Mutations in a minibinder against an actinomycete acetyltransferase

The binder covers a surface of the acetyltransferase built from one face of a helix, neighbouring strands and an exposed loop in which hydrophobic and acidic side chains lie together. All structures and binding effects described here come from computation, not from measurement.

Target sequence: MTTSTIAFQQFTTAKDVAPELRQTLADCWVEVTNAGGAAGFPFPPVDAATVLSALDRIINQLCPDTCRLLTARVDGELAGWLNIRRDPFELIAHWGTLHHVQTRTSVRGQGVGRALMEEARRIARDEIGLEQLHLAARGGVGLEGFYRRLGWQEIGRWPGALRFAAGDDCDEILMMLAPL

Starting binder, 75 residues: MLEEIKERIKEWFIDWMPSSIERMKEAGETALELREEGLTDIEVFLALARKFPRVPLDAHAEVLEIVKEVEEEES

In silico complex, binder last:
Amino acid sequence: MTTSTIAFQQFTTAKDVAPELRQTLADCWVEVTNAGGAAGFPFPPVDAATVLSALDRIINQLCPDTCRLLTARVDGELAGWLNIRRDPFELIAHWGTLHHVQTRTSVRGQGVGRALMEEARRIARDEIGLEQLHLAARGGVGLEGFYRRLGWQEIGRWPGALRFAAGDDCDEILMMLAPL
Amino acid sequence: MLEEIKERIKEWFIDWMPSSIERMKEAGETALELREEGLTDIEVFLALARKFPRVPLDAHAEVLEIVKEVEEEES
């Protein structure tokens, strides 16, 4: 595998998300979801209007201290993105969460997912000042292994928590990364 | 007031935690009741965590914030 430069960018306020970027983020989310990725929507296929509505809620919540978007580009093309959140409530302000972790299928195997997660870790530790990160992963789709190889630990599991249809339950796995 | 709280809880969590929405609506109702009794934000948060232990802590913090925002707007 040749090493391509992965370019990261953060967005911390709604006005920084240009219409073209908004559409590119939504297109990625539609693609990943409809290819079977576990990026937040439980019932593929999703259409663009549904995804744009959800994305706009995230964009409108962007704030440097509580809600950031992180994008990764390879050769100028969006390769993945995620949302970093933290709550300022004093009892839990020391940790945050990652949401909607996505890499485009066309870049699978190129280390983009790992690089995106490592950059999210750096931002959480060095810029936001967090001590831990958490995420929830669906069991049985290979995501827990990916996170585990990056140093994340399973700290809880709700067996059969998500029902997609009769006879089609999956676990919800709470994972943590600490120290950052 | 309660109906607006429940609708905002649904809107906030529908894409994130859809299977928990009804429990979080119940948490919002509990939070409103406890606030009307004069409990502080910390007391309410800890009570929610105890009563609804399978709801993540940051979801409880957000439920509490939603309740507070609706109270300010409607009072």

At the outset, binder W12 and D15 meet Q61, A54 and R57 on the target helix, and binder W16 rests against target H99. Binder helices 3 and 4 lie over target residues F89 to W95. Each variant is made from, and compared with, the best design so far, called the incumbent. Mutations always refer to the binder.

1. D41->N: a far worse binder, by prediction. D41, in helix 3, only grazes target F89, yet its replacement leaves no reliably modelled complex. Asparagine keeps the shape and removes the charge, so the carboxylate may matter, perhaps in stabilizing the binder's own helix. The contacts do not explain the loss.

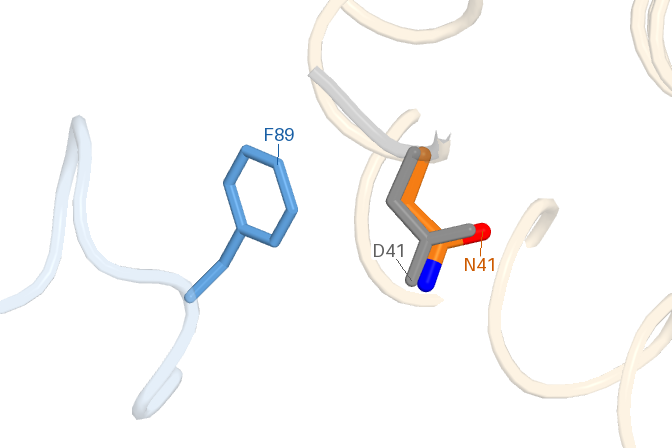
D41->N laid onto the incumbent's pose near target F89, with the old side chain gray, the new one orange and target residues blue. Here and below, any dashes link polar atoms that lie close in one sampled model; a bond that most other predictions lack is treated as absent in the text.

2. Should F45->P be adopted, the target is expected to be held far more weakly. F45, in helix 3, lies against target F89 and L91, whereas the variant cannot be placed with confidence. Proline removes a broad hydrophobic surface and also tends to break helices, so either effect could contribute.

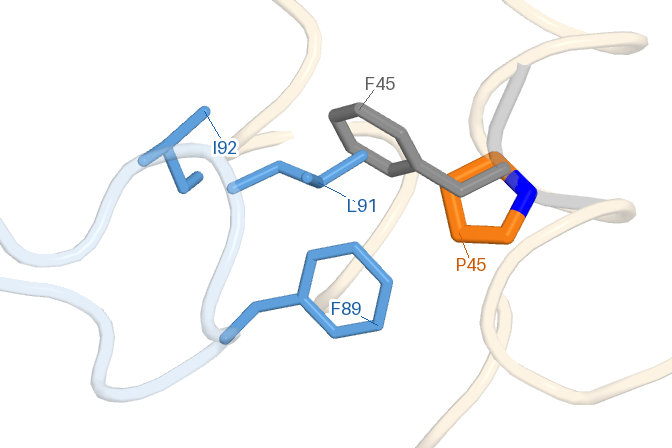
F45->P laid onto the incumbent's pose, with target F89, L91 and I92.

3. For the F45->L variant, the predicted affinity declines sharply. The contacts with target F89 and L91 again give way to an uncertain binding mode. Leucine is hydrophobic and well suited to helices, which suggests that this site needs the size or flat face of the aromatic ring.

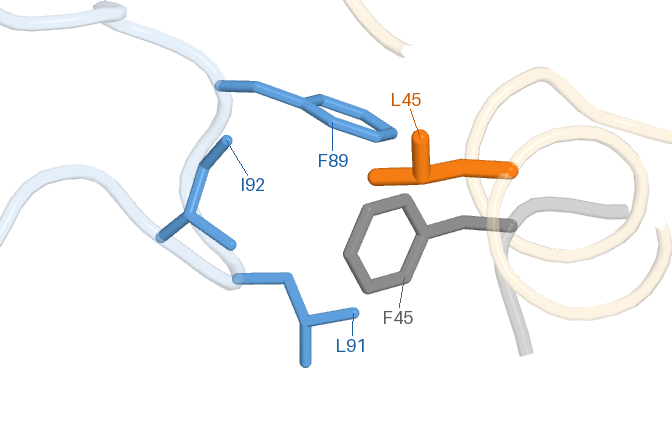
F45->L beside target F89, L91 and I92.

4. With W16->E in place, the binder plausibly binds the target better, according to the prediction. In the loop after helix 1, a tryptophan resting on target H99 becomes a glutamate that hydrogen-bonds to target H100. A smaller, polar side chain may suit this histidine-bearing site, although the new bond need not be the cause. The variant becomes the incumbent.

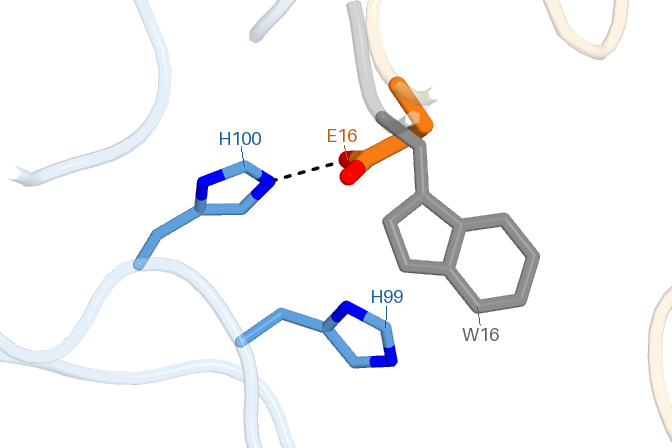
W16->E beside target H99 and H100.

5. W12->F: essentially no change in predicted binding. Phenylalanine at this helix 1 position leans on target Q61 just as tryptophan does, so the larger indole ring appears to add little. The incumbent keeps W12.

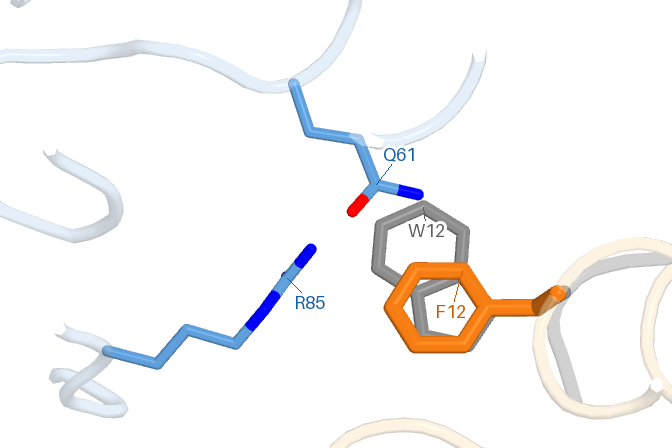
W12->F beside target Q61 and R85.

6. Should E16->Q be adopted, the target is predicted to be held about equally tightly. Glutamine gives up the hydrogen bond to target H100 and only brushes Q61 and R85. Since neither that bond nor the negative charge seems necessary, the gain in variant 4 may come mainly from removing tryptophan. E16 is retained.

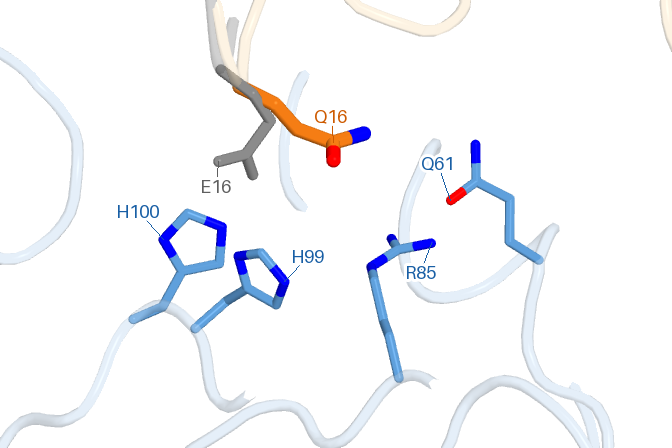
E16->Q among target Q61, R85, H99 and H100.

7. For the D41->Y variant, the computed affinity falls steeply. Aspartate's marginal contact with target F89 is not replaced by any dependable aromatic pairing, because the complex as a whole becomes uncertain. A small amide and a large ring both fare badly here, consistent with a role for aspartate that the interface contacts do not reveal.

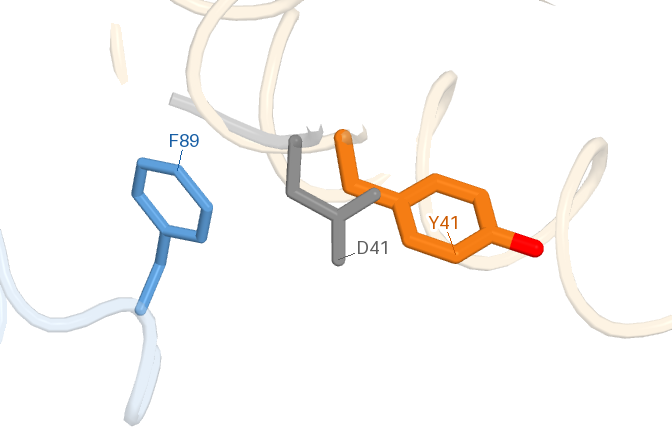
D41->Y laid onto the incumbent's pose near target F89.

8. With F45->L in place, now alongside E16, the binder is expected to bind the target far worse. In this incumbent F45 touches target I92 as well as F89 and L91, and leucine once more yields no trustworthy placement. The repeat on a different background supports the inference that the ring anchors the binder to this loop.

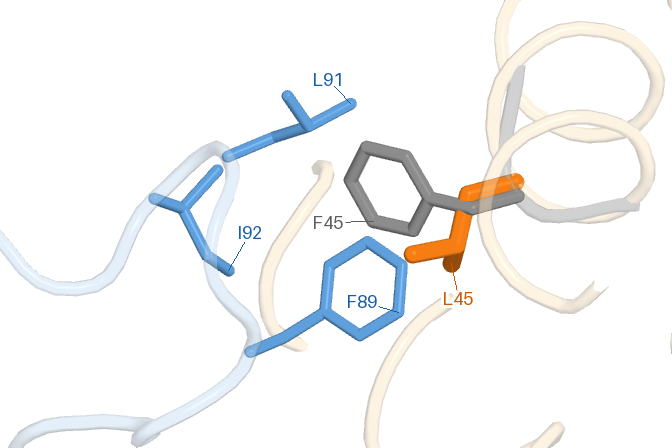
F45->L laid onto the incumbent's pose, with target F89, L91 and I92.

9. L57->V: a much poorer binder in the model. L57, in helix 4, nestles against target I92 and W95, while the valine variant has no well-defined position on the target. Valine is shorter and branches next to the backbone, so it may both fall short of these residues and fit less well in a helix.

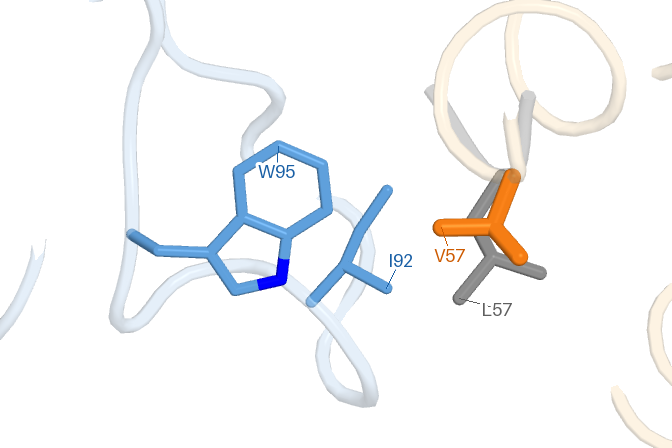
L57->V beside target I92 and W95.

10. Should W12->N be adopted, the target is expected to be held far more tightly. Where tryptophan simply lay against target Q61, asparagine hydrogen-bonds to it and touches R57, and the binder shifts on the target. Binder E11 gains a hydrogen bond to target R57 involving the backbone, I14 meets target A54, and the backbones of D15 and target F41 become hydrogen-bonded. In exchange, D15 loses its contact with A54 and its salt bridge with R57, and E16 loses its bond to H100. As phenylalanine changed little, the likely explanation is that a small polar residue lets this segment settle in a way that neither aromatic allows. The variant becomes the incumbent.

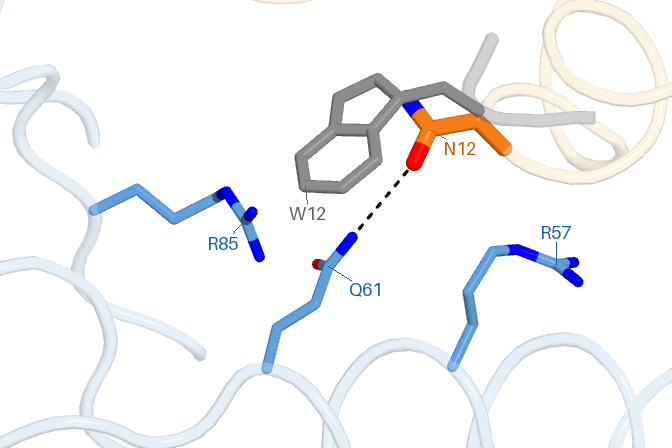
W12->N among target R57, Q61 and R85.

11. For the P18->S variant, the modelled affinity drops markedly. P18, in helix 2, sits against target F43, whereas serine makes no lasting target contact. Binder D15 also trades its backbone bond with target F41 for a hydrogen bond to H100. Proline probably supplies both a nonpolar surface for the aromatic ring and the rigidity that positions the preceding loop.

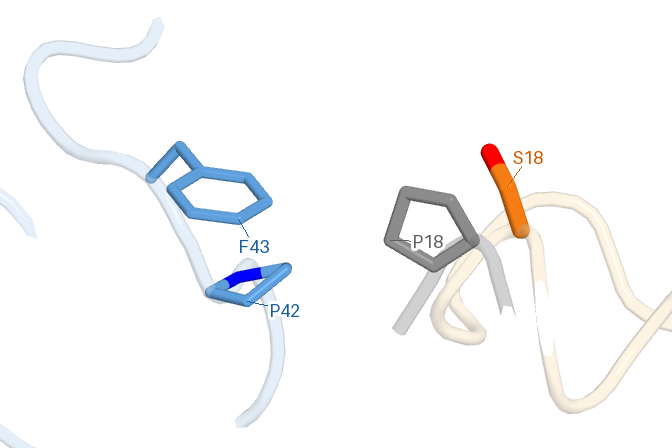
P18->S beside target P42 and F43.

12. With D15->S in place, the binder is predicted to bind the target about the same. Serine at this loop position preserves both the contact with target F41 and the hydrogen bond between the two backbones. That bond does not use the side chain, which probably accounts for the tolerance. D15 stays.

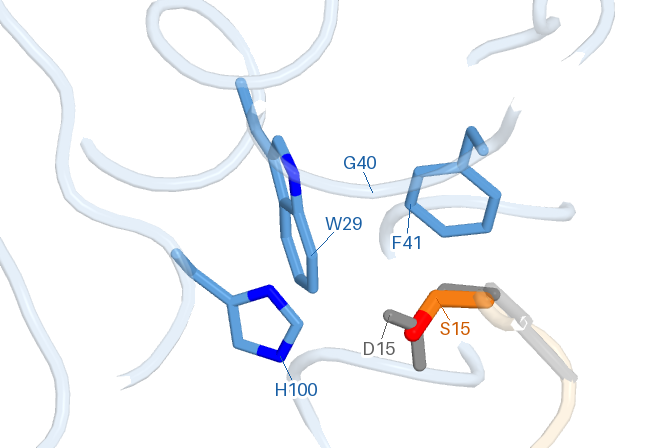
D15->S among target W29, G40, F41 and H100.

13. E65->R: a better binder, as computed. The glutamate in helix 4 has no persistent partner on the target, but arginine forms a salt bridge with target D87. Elsewhere, binder L57 gains contact with target I92, and M17 loses contact with target F43. A long, positive side chain plausibly complements this acidic part of the loop. The variant becomes the incumbent.

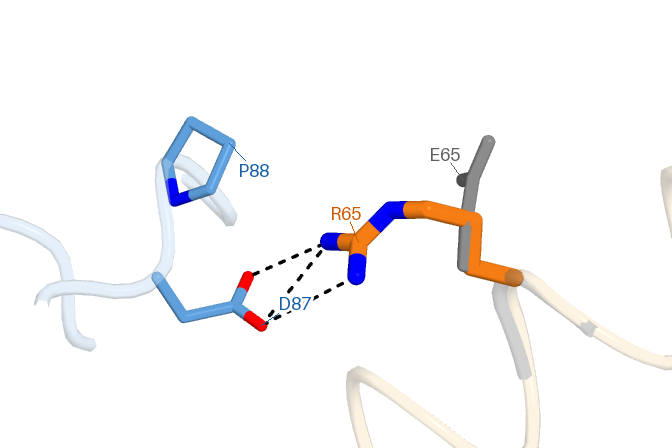
E65->R beside target D87 and P88.

14. Should I42->Y be adopted, the model has the target held more weakly. I42, in helix 3, rests against target E90; tyrosine keeps that contact, adds a hydrogen bond to E90 and reaches L91. The added contacts do not explain the decline, though the larger ring may be awkward to accommodate.

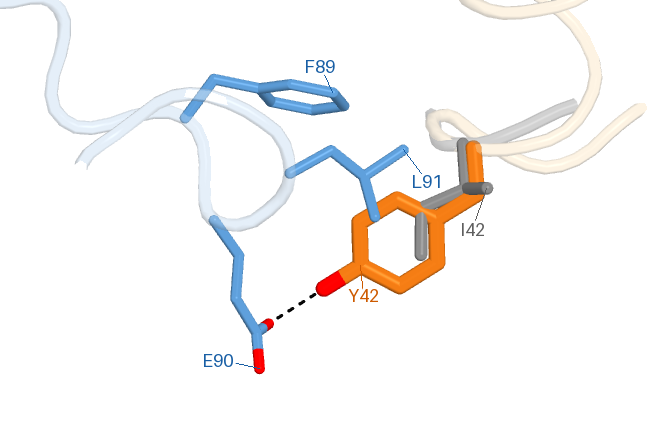
I42->Y beside target F89, E90 and L91.

15. For the I42->V variant, the predicted affinity holds steady. Valine maintains the contact with target E90, and binder N12 picks up contact with target R57. Taken with variant 14, this suggests that a compact, branched side chain is sufficient here. The incumbent keeps I42.

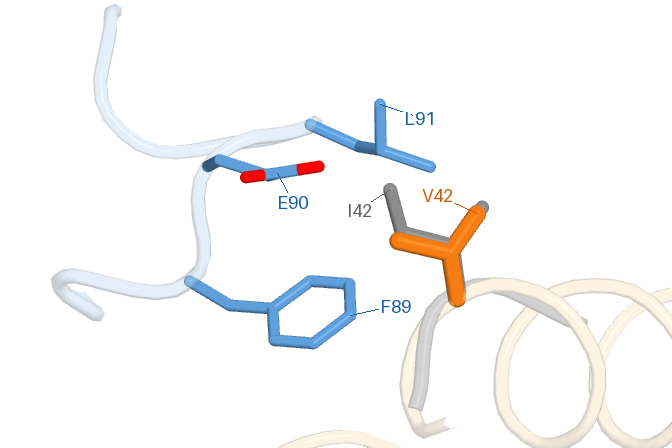
I42->V beside target F89, E90 and L91.

16. With I14->Y in place, the binder is expected to bind the target worse. Isoleucine at this loop position touches target A54; tyrosine does too, while also reaching R57 and hydrogen-bonding to the A54 backbone. However, N12 loses its bond to target Q61, and D15 loses both its backbone bond and its contact with target F41. The bulky ring seems to buy local contacts by displacing more useful ones nearby, and I14 is retained.

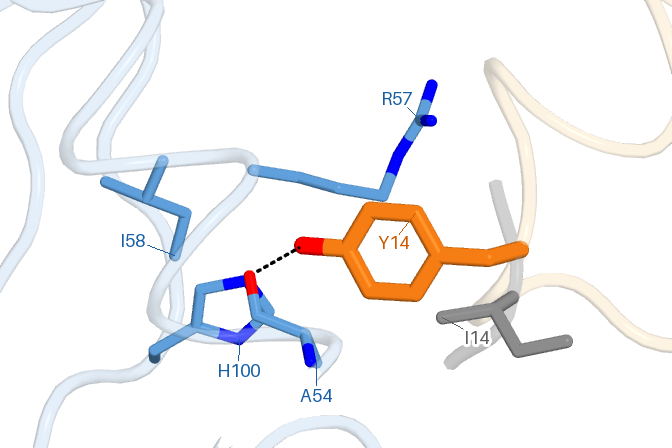
I14->Y among target A54, R57, I58 and H100.

The best design overall is variant 13, which carries W12->N/W16->E/E65->R. It is predicted to bind far better than the starting design, and its interface is modelled with confidence.

Final binder: MLEEIKERIKENFIDEMPSSIERMKEAGETALELREEGLTDIEVFLALARKFPRVPLDAHAEVLRIVKEVEEEES

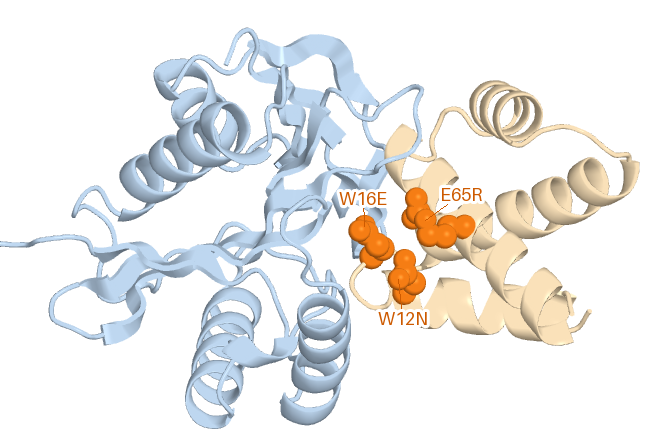
The whole final complex, with the target pale blue, the binder pale orange and the side chains that differ from the start as orange spheres.

Against this target, the predictions favor a hydrophobic anchor on F89, L91, I92 and W95, supplied by phenylalanine at binder position 45 and leucine at 57, together with proline at 18 against target F43. They also favor aspartate at 41, for reasons that remain unclear. Around these, the preferred side chains are a small amide at 12 to hydrogen-bond with target Q61, glutamate or glutamine rather than tryptophan at 16, and arginine at 65 to pair with target D87. Position 15 accepts aspartate or serine, apparently because its backbone does the work at target F41, and position 42 accepts isoleucine or valine. The predictions argue against shrinking the hydrophobic anchors, keeping an aromatic at 12, or placing tyrosine at 14 or 42, even where it adds a hydrogen bond.